# Designing an antibody Fv against a Chondromyces CSD domain-containing protein

Target, a CSD domain-containing protein from Chondromyces: MATGTVFYFSKDKGMGVIKQDGDDAQVRVLAADIEEPETKHLITGQKVEFEVSAGAEALRALNVRVV

Starting Fv, with heavy (HC) and light (LC) chains each numbered sequentially: VH: EVQLLESGGGLVQPGGSLRLSCAASGFNFGQYYFSWVRQAPGKGLEWVSAIDGDGSNTYYADSVKGRFTISRDNSKNTLYLQMNSLRAEDTAVYYCARGGPVDYFYFYLWGRGTLVTVSS VL: QSVLTQPPSVSAAPGQKVTISCSGSSSNGGDLFFSWYQQLPGTAPKLLIYDNNQRPSGIPDRFSGSKSGTSATLGITGLQTGDEADYYCGTYVFGTDSTVFGGGTKLTVL

Here is the predicted structure of the unmutated complex.
């Protein structure tokens, strides 16, 4: 379980970037991985909880929830 | 064996057209963003265009917008660049570059490039 | 628009350390996602550093990246003659949905 702050999100592209708390890692988020019931987008500055997937190229956030 | 192989470069007159191809192998082509990046002889790198995994979203540098079209055929593991209305300043080696699965911020894998020369 | 400025050349002796600077601007996120590429003579570029300070698999730890404000730095320790190449920084710019590259730095190992 990791936490962070939404740094950028494009509703049109369905993707964004979370700055992870602690080490400031930049973690990618896709709209499909957002676990909000009504919205598949995030807003800059929102605090979020997520799981980090250690992919081959870049970190990716899964099961993203606004807190 | 992961690789990208560009083809289709050559000599063309100003105002002409050319279509570049990039054949991918050894990985799941449809999962990744791809870009074209070019390098004029003796010059630096210039990003040209990008496309997302399913081809829904395309992006272009201002210098090529309206003249170049990026596309992909995931059933053939092939990326394309249609270049129209070519100008002398389009002369460059064109590289096929694999981005990430969710963005095209970085170019993790590069082909060998194919030379396009636009000259009368 | 966004410009990344690199010194045109740097040099150092084998075994020494060198740094290469890349100065940019904060416009539309151009200071968030620095990358570095090595281009050996006659070859395609190769990714050395992504996400400011991350190394892809296969890149030795004598290559390092950092950023401070709107600037990025590539560090290379234990210089080898095989490190003689052109080095490019890059960054993504959200407002234009594009990647920009610096003008490149030629490293000479002598």
């Amino acid at each position: 379980m990791a936490t962070g702050t939404v740094f950028y999100f494009s509703k049109d592209k369905g993707m964004g970037v979370i700055k992870q708390d602690g080490d400031d890692a930049q973690v990618r988020v896709l709209a499909a991985d957002i676990e909000e019931p009504e919205t598949k987008h995030l807003i800059t500055g929102q605090k979020v909880e997520f799981e980090v997937s250690a992919g081959a190229e870049a970190l990716r956030a899964l099961n993203v929830r606004v807190v | 064996e992961v690789q990208l192989l560009e083809s289709g470069g050559g000599l063309v007159q100003p105002g002409g057209s050319l279509r570049l191809s990039c054949a991918a192998s050894g990985f799941n082509f449809g999962q990744y963003y791809f870009s074209w990046v070019r390098q004029a002889p003796g010059k630096g790198l210039e990003w040209v265009s990008a496309i997302d995994g399913d081809g829904s979203n395309t992006y272009y540098a201002d210098s090529v917008k309206g003249r170049f079209t990026i596309s992909r055929d995931n059933s053939k593991n092939t990326l394309y660049l249609q270049m129209n209305s070519l100008r002398a300043e389009d002369t460059a080696v064109y590289y096929c570059a694999r981005g990430g699965p969710v963005d095209y911020f970085y170019f993790y894998l590069w082909g060998r490039g194919t030379l396009v020369t636009v000259s009368s | 628009q966004s410009v990344l400025t690199q010194p045109p050349s740097v040099s150092a002796a084998p075994g020494q350390k060198v740094t290469i600077s890349c100065s940019g601007s904060s416009s539309n996120g151009g200071d968030l996602f620095f990358s570095w590429y090595q281009q050996l003579p006659g070859t395609a570029p190769k990714l050395l550093i992504y996400d400011n300070n991350q190394r892809p698999s296969g890149i030795p730890d004598r290559f390092s990246g950092s950023k401070s404000g709107t600037s990025a730095t590539l560090g290379i320790t234990g210089l080898q003659t095989g490190d003689e190449a052109d080095y490019y920084c890059g960054t993504y710019v959200f407002g234009t949905d594009s990647t920009v590259f610096g003008g490149g730095t030629k490293l000479t190992v002598l």

Every structure and outcome here comes from computation, and no affinity has been measured.

## The CDR3 loops

Trial 1 makes the swap LC Asp97→Tyr in CDR-L3. The starting design, our running best, cannot be placed confidently on the target, so Asp97 has no known partner. Is this version a better binder?

Prediction: No, it is a poorer one. A negative charge gives way to an aromatic ring, but the pose stays uncertain and offers no explanation.

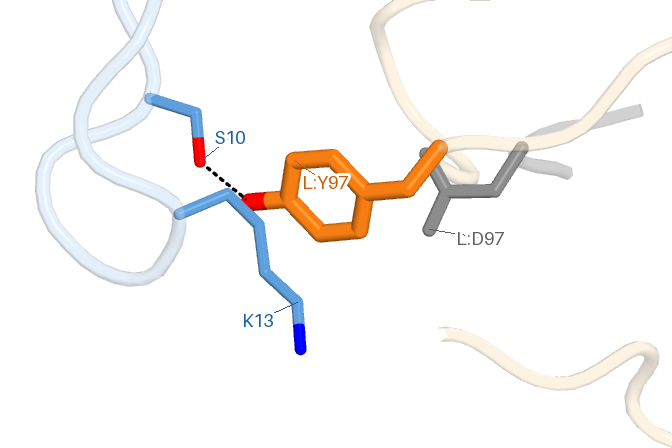
LC Asp97→Tyr near target Ser10 and Lys13, with the old side chain in gray, the new one in orange and target residues in blue. Here and below, any dashes link polar atoms that lie close in one sampled model; the text follows the consensus of the predictions, so the two can differ.

Trial 2 tries HC Phe105→Tyr in CDR-H3, again without reliable contacts to begin from. What is the effect on binding?

Prediction: Negative. The swap adds only a hydroxyl, which may be unwelcome if the ring needs to be buried, though no dependable pose confirms this.

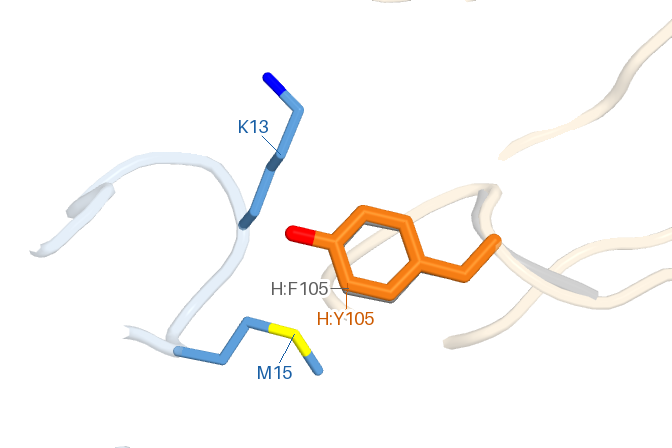
HC Phe105→Tyr near target Lys13 and Met15, with the old binder laid onto the new pose.

Trial 3 combines HC Phe105→Asp and HC Tyr108→Phe in CDR-H3 with LC Phe94→Ile in CDR-L3, all at positions whose partners are unknown. How does this variant bind compared with the running best?

Prediction: More weakly, and the pose remains unresolved. Both replacements for HC Phe105 are more polar, hinting at a hydrophobic role, but the other swaps could be responsible here.

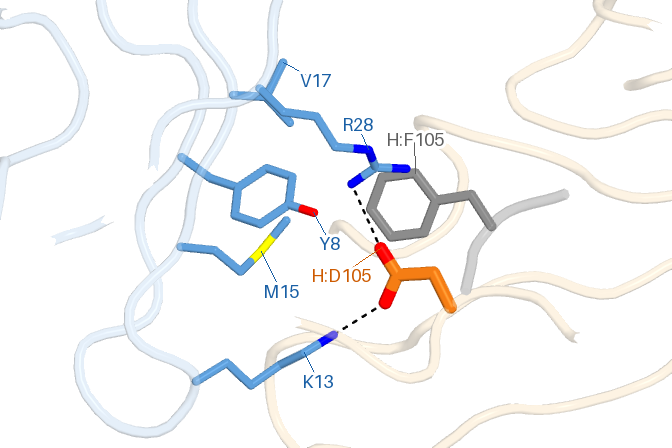
HC Phe105→Asp with target Tyr8, Lys13, Met15, Val17 and Arg28.

## CDR-L1 and the surrounding loops

Trial 4 brings LC Leu32→His and LC Phe33→Tyr to CDR-L1, and LC Asp51→Gln to CDR-L2. None of the old residues has an established contact. Can the set be regarded as beneficial?

Prediction: No, it is detrimental. CDR-L1 becomes more polar and CDR-L2 loses a charge, but we have no trustworthy pose and cannot separate the effects.

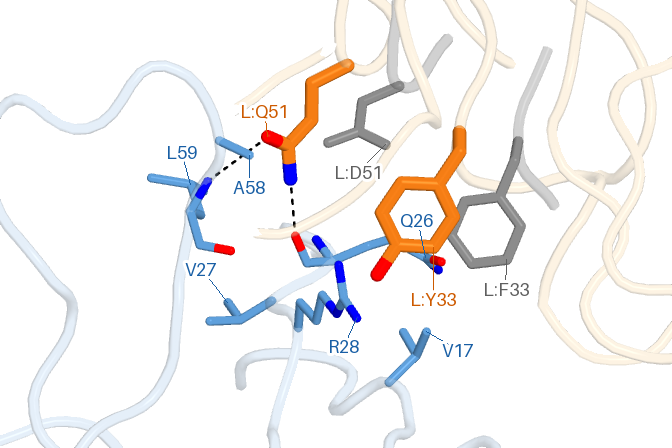
LC Phe33→Tyr and LC Asp51→Gln with target Val17, Gln26, Val27, Arg28, Ala58 and Leu59.

Trial 5 tests LC Phe33→Asp alone, its placement against the target still unknown. Does it reduce the modelled affinity?

Prediction: Yes, affinity seems to decrease. A small carboxylate is a poor substitute for a broad nonpolar ring, so lost packing is plausible, although the structure is too uncertain to show it.

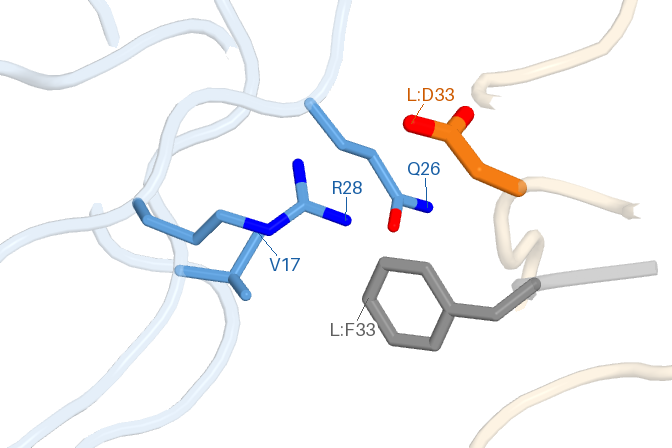
LC Phe33→Asp with target Val17, Gln26 and Arg28.

Trial 6 joins HC Tyr59→Arg in CDR-H2 with LC Phe33→Leu and LC Phe94→Met, none with a settled partner. If we introduce them, does binding go down?

Prediction: Yes, it drops, and no firm pose emerges. Every swap removes an aromatic ring, so ring shape may matter at one or more of these sites.

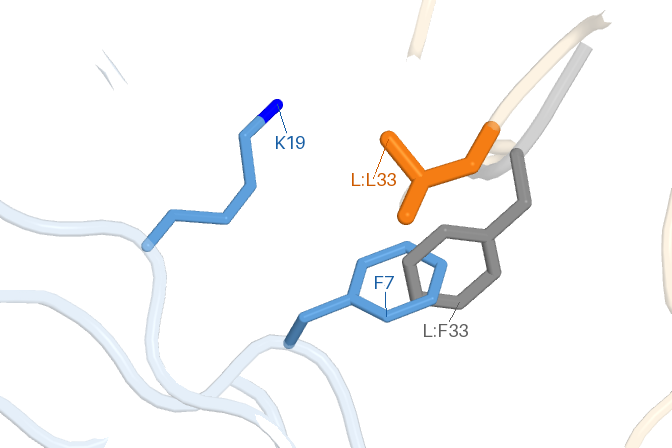
LC Phe33→Leu near target Phe7 and Lys19, with the old binder laid onto the new pose.

Trial 7 makes HC Tyr104→Phe in CDR-H3, where the tyrosine has no assignable contact. Is this a better binder than the running best?

Prediction: No, they are on par. The pose is still doubtful, and the hydroxyl appears to matter little. We keep the tyrosine.

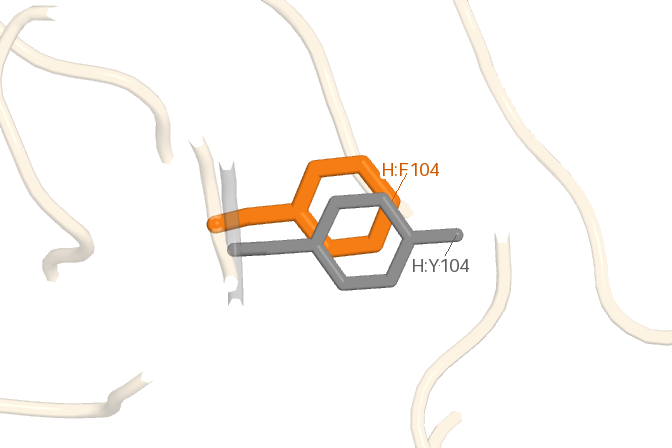
HC Tyr104→Phe, with no target residue close enough to be drawn.

Trial 8 combines HC Tyr106→Met in CDR-H3 with LC Leu32→Thr and LC Asp51→Ser, whose original contacts are likewise undetermined. What is the effect on binding?

Prediction: Negative. With no credible pose, the cause stays open. The starting design remains the running best.

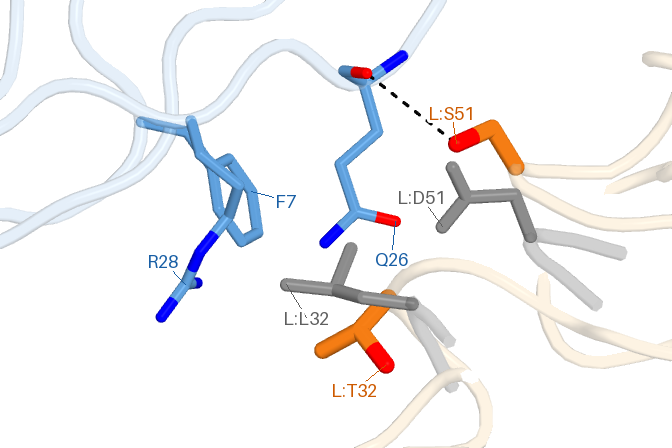
LC Leu32→Thr and LC Asp51→Ser with target Phe7, Gln26 and Arg28.

## CDR-H1 and CDR-L2

Trial 9 makes HC Tyr32→His in CDR-H1, another position with no known partner. How does this variant bind compared with the running best?

Prediction: Much more tightly, and it becomes the running best. The complex now has a definable pose, yet His32 makes no consistent contact with the target. Contacts therefore do not explain the gain. Perhaps the smaller ring lets the neighbouring CDR-H3 settle differently.

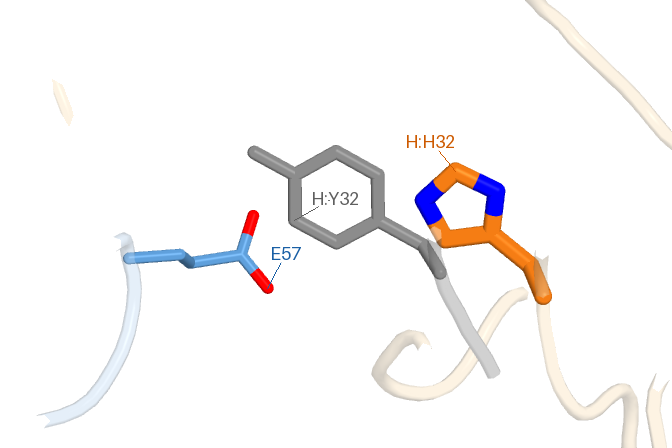
HC Tyr32→His with target Glu57.

Trial 10 adds LC Gln54→Arg in CDR-L2. The glutamine has no lasting contact with the target. Can this swap be regarded as beneficial?

Prediction: Yes, it is beneficial, and we carry it forward. Arg54 hydrogen-bonds to the backbone of target Glu57. Its longer side chain probably reaches a loop that glutamine cannot, and its positive charge may suit the acidic neighbourhood.

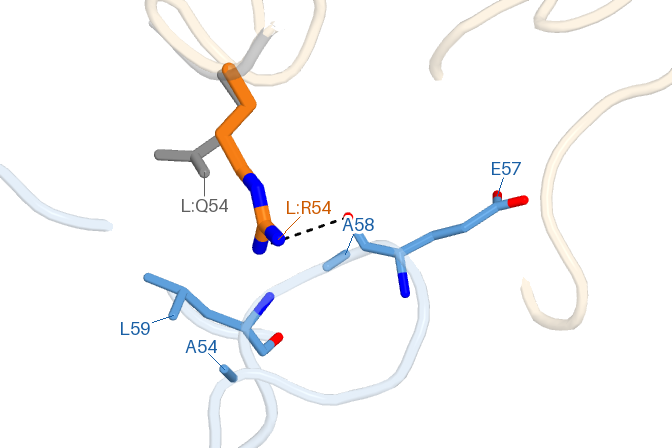
LC Gln54→Arg with target Ala54, Glu57, Ala58 and Leu59.

## CDR-H3 and LC position 50

Trial 11 tries HC Gly100→Asn in CDR-H3, where the glycine just grazes target Glu57. Does it reduce the modelled affinity?

Prediction: Yes, affinity seems to fall sharply. Asn100 only brushes target Glu57 and Ala58, while HC Tyr106, LC Tyr50 and LC Arg54 all lose their hydrogen bonds to Glu57. HC Tyr108 gains a bond to that residue's backbone and HC Val102 reaches target Arg60, evidently without compensating. Glycine probably provides room, or a backbone shape, that asparagine cannot.

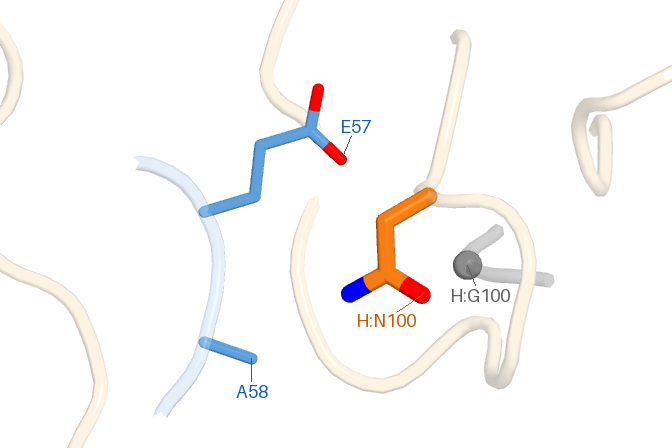
HC Gly100→Asn with target Glu57 and Ala58.

Trial 12 combines HC Val102→Ile, HC Tyr108→Phe and LC Leu32→Val. On the target, Val102 rests against Leu30, Tyr108 against Glu57, and Leu32 against Phe7 and Gln26. With these swaps, does binding go down?

Prediction: Yes, it drops steeply. Ile102 extends its packing to target Arg28 and Arg60, and Phe108 and Val32 keep their predecessors' partners. Elsewhere LC Asp97 meets target Lys13, but HC Phe105 leaves Val17, HC Tyr106 loses its hydrogen bond to Glu57, and LC Tyr50 shifts its bond from the Glu57 backbone to that of Ala56. This rearrangement may be the cost, though we cannot assign it to one swap.

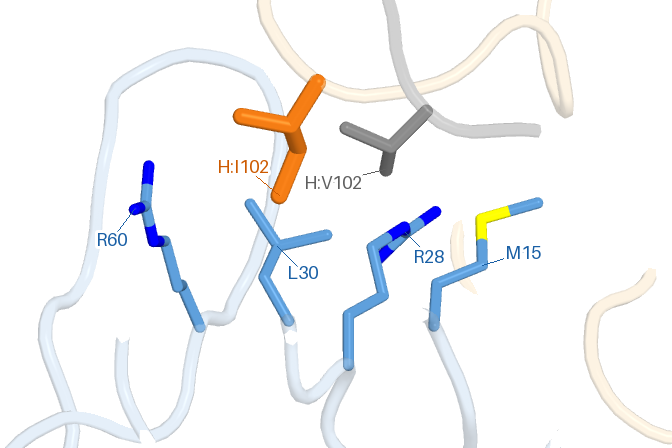
HC Val102→Ile with target Met15, Arg28, Leu30 and Arg60.

Trial 13 groups HC Val102→Ile with HC Tyr106→Gln and the framework swap LC Tyr50→Trp. In the running best, Val102 touches target Leu30 and Tyr106 hydrogen-bonds to target Glu57. Tyr50 lies against Glu57 and bonds to its backbone. Is this version a better binder?

Prediction: Yes, it is the better binder, and all three swaps enter the running best. Ile102 contacts target Arg28, Leu30, Ala58 and Arg60, Trp50 covers Ala56, Glu57 and Ala58, and Gln106 only skims Arg28. The Glu57 hydrogen bonds from HC 106, LC 50 and LC Arg54 disappear, while HC Tyr108 gains one to its backbone. Broader packing may outweigh the lost bonds. Since Ile102 also appears in trial 12, it cannot simply be given the credit.

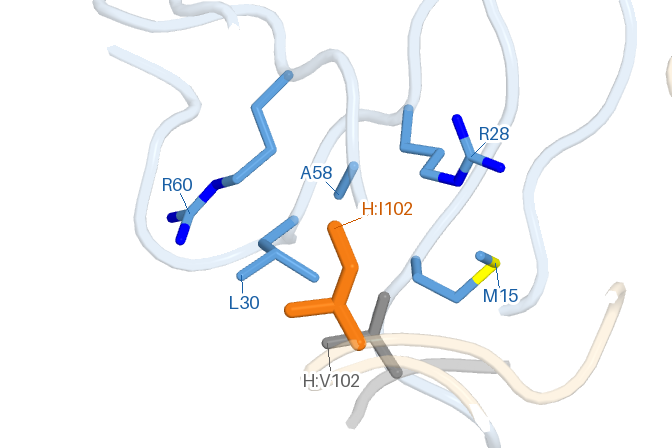
HC Val102→Ile with target Met15, Arg28, Leu30, Ala58 and Arg60.

Trial 14 makes LC Trp50→Tyr alone, at the residue spanning target Ala56, Glu57 and Ala58. What is the effect on binding?

Prediction: Negative, and strongly so. Tyr50 hydrogen-bonds to the backbone of target Ala56 but packs only against Glu57. HC Ile102 loses target Ala58, LC Phe94 loses Phe7, and LC Leu32 trades Lys19 for Val17. This isolates the value of Trp50 in this design: its larger ring probably holds the alanine-rich loop and steadies contacts farther away.

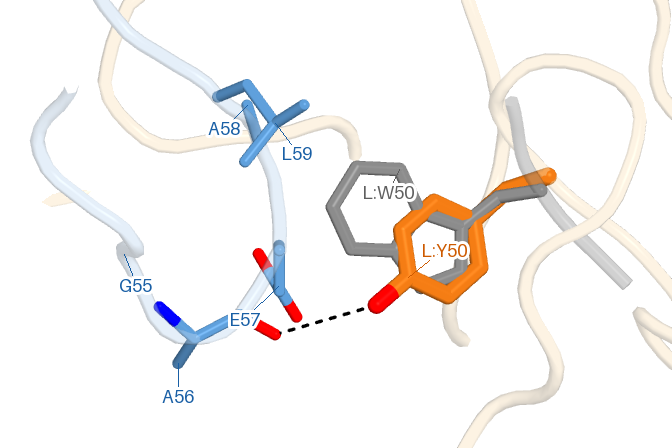
LC Trp50→Tyr with target Gly55, Ala56, Glu57, Ala58 and Leu59.

Trial 15 combines HC Tyr108→Lys, LC Trp50→Asn and LC Phe94→Val. Tyr108 packs against target Glu57 and bonds to its backbone, Trp50 covers that same loop, and Phe94 touches target Phe7, Tyr8 and Val17. How does this variant bind compared with the running best?

Prediction: Much more weakly. Lys108 forms a salt bridge with target Glu57, but HC Arg98 loses its own. Asn50 bonds to the Glu57 backbone without the packing, and Val94 retains only Tyr8. HC Ile102 and HC Asp103 stop packing against target Ala58 and Arg28, respectively, while LC Asp31 picks up Phe7 and Gln26 and LC Leu32 reaches Val17. The new contacts apparently cannot replace the lost aromatic surface, though no single swap can be blamed.

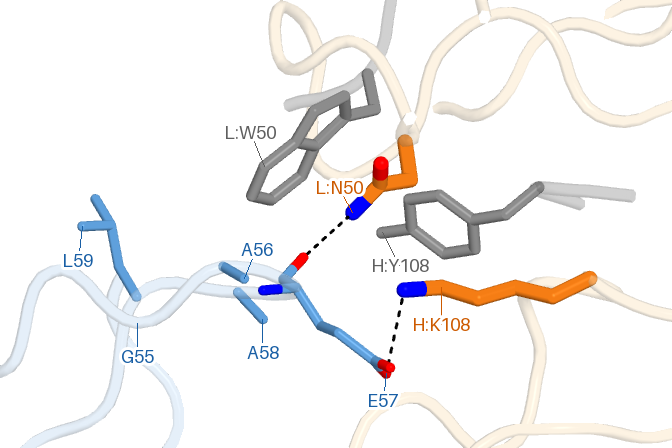
LC Trp50→Asn and HC Tyr108→Lys with target Gly55, Ala56, Glu57, Ala58 and Leu59.

## The interface as a whole

The overall best is the design from trial 13, carrying HC Tyr32→His, Val102→Ile and Tyr106→Gln with LC Tyr50→Trp and Gln54→Arg. It is predicted to bind far better than the start, with a confidently modelled interface.

Its sequence: VH: EVQLLESGGGLVQPGGSLRLSCAASGFNFGQHYFSWVRQAPGKGLEWVSAIDGDGSNTYYADSVKGRFTISRDNSKNTLYLQMNSLRAEDTAVYYCARGGPIDYFQFYLWGRGTLVTVSS VL: QSVLTQPPSVSAAPGQKVTISCSGSSSNGGDLFFSWYQQLPGTAPKLLIWDNNRRPSGIPDRFSGSKSGTSATLGITGLQTGDEADYYCGTYVFGTDSTVFGGGTKLTVL

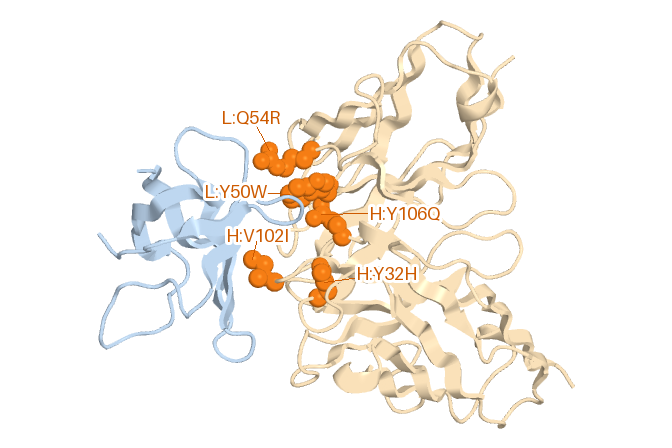
The whole final complex, with the target in pale blue, the binder in pale orange and side chains that differ from the start as orange spheres.

What does this target want from a binder? On its strands, the predictions favor hydrophobic and aromatic side chains. LC Phe94 covers target Phe7, Tyr8 and Val17, and LC Leu32 meets Phe7, Lys19 and Gln26. LC Phe33 and HC Phe105 both lie against Val17 and Arg28, while HC Ile102 reaches across Arg28, Leu30, Ala58 and Arg60.

Around that packing, the model pairs opposite charges: HC Asp103 and LC Asp51 with target Arg28, LC Asp97 with Lys13 (which HC Tyr59 also touches), and HC Arg98 with Glu57. Several of these positions are never tested alone, so their individual worth is uncertain.

At the target's Ala56 to Ala58 loop, the predictions favor a broad ring at LC 50, supported by HC Pro101 and HC Tyr108, with glycine kept at HC 100. They also favor histidine at HC 32, despite its lack of steady contact. They argue against making HC Phe105 or LC Phe33 more polar, replacing LC Asp97 with tyrosine, or giving up the packing of LC Trp50 for a hydrogen bond.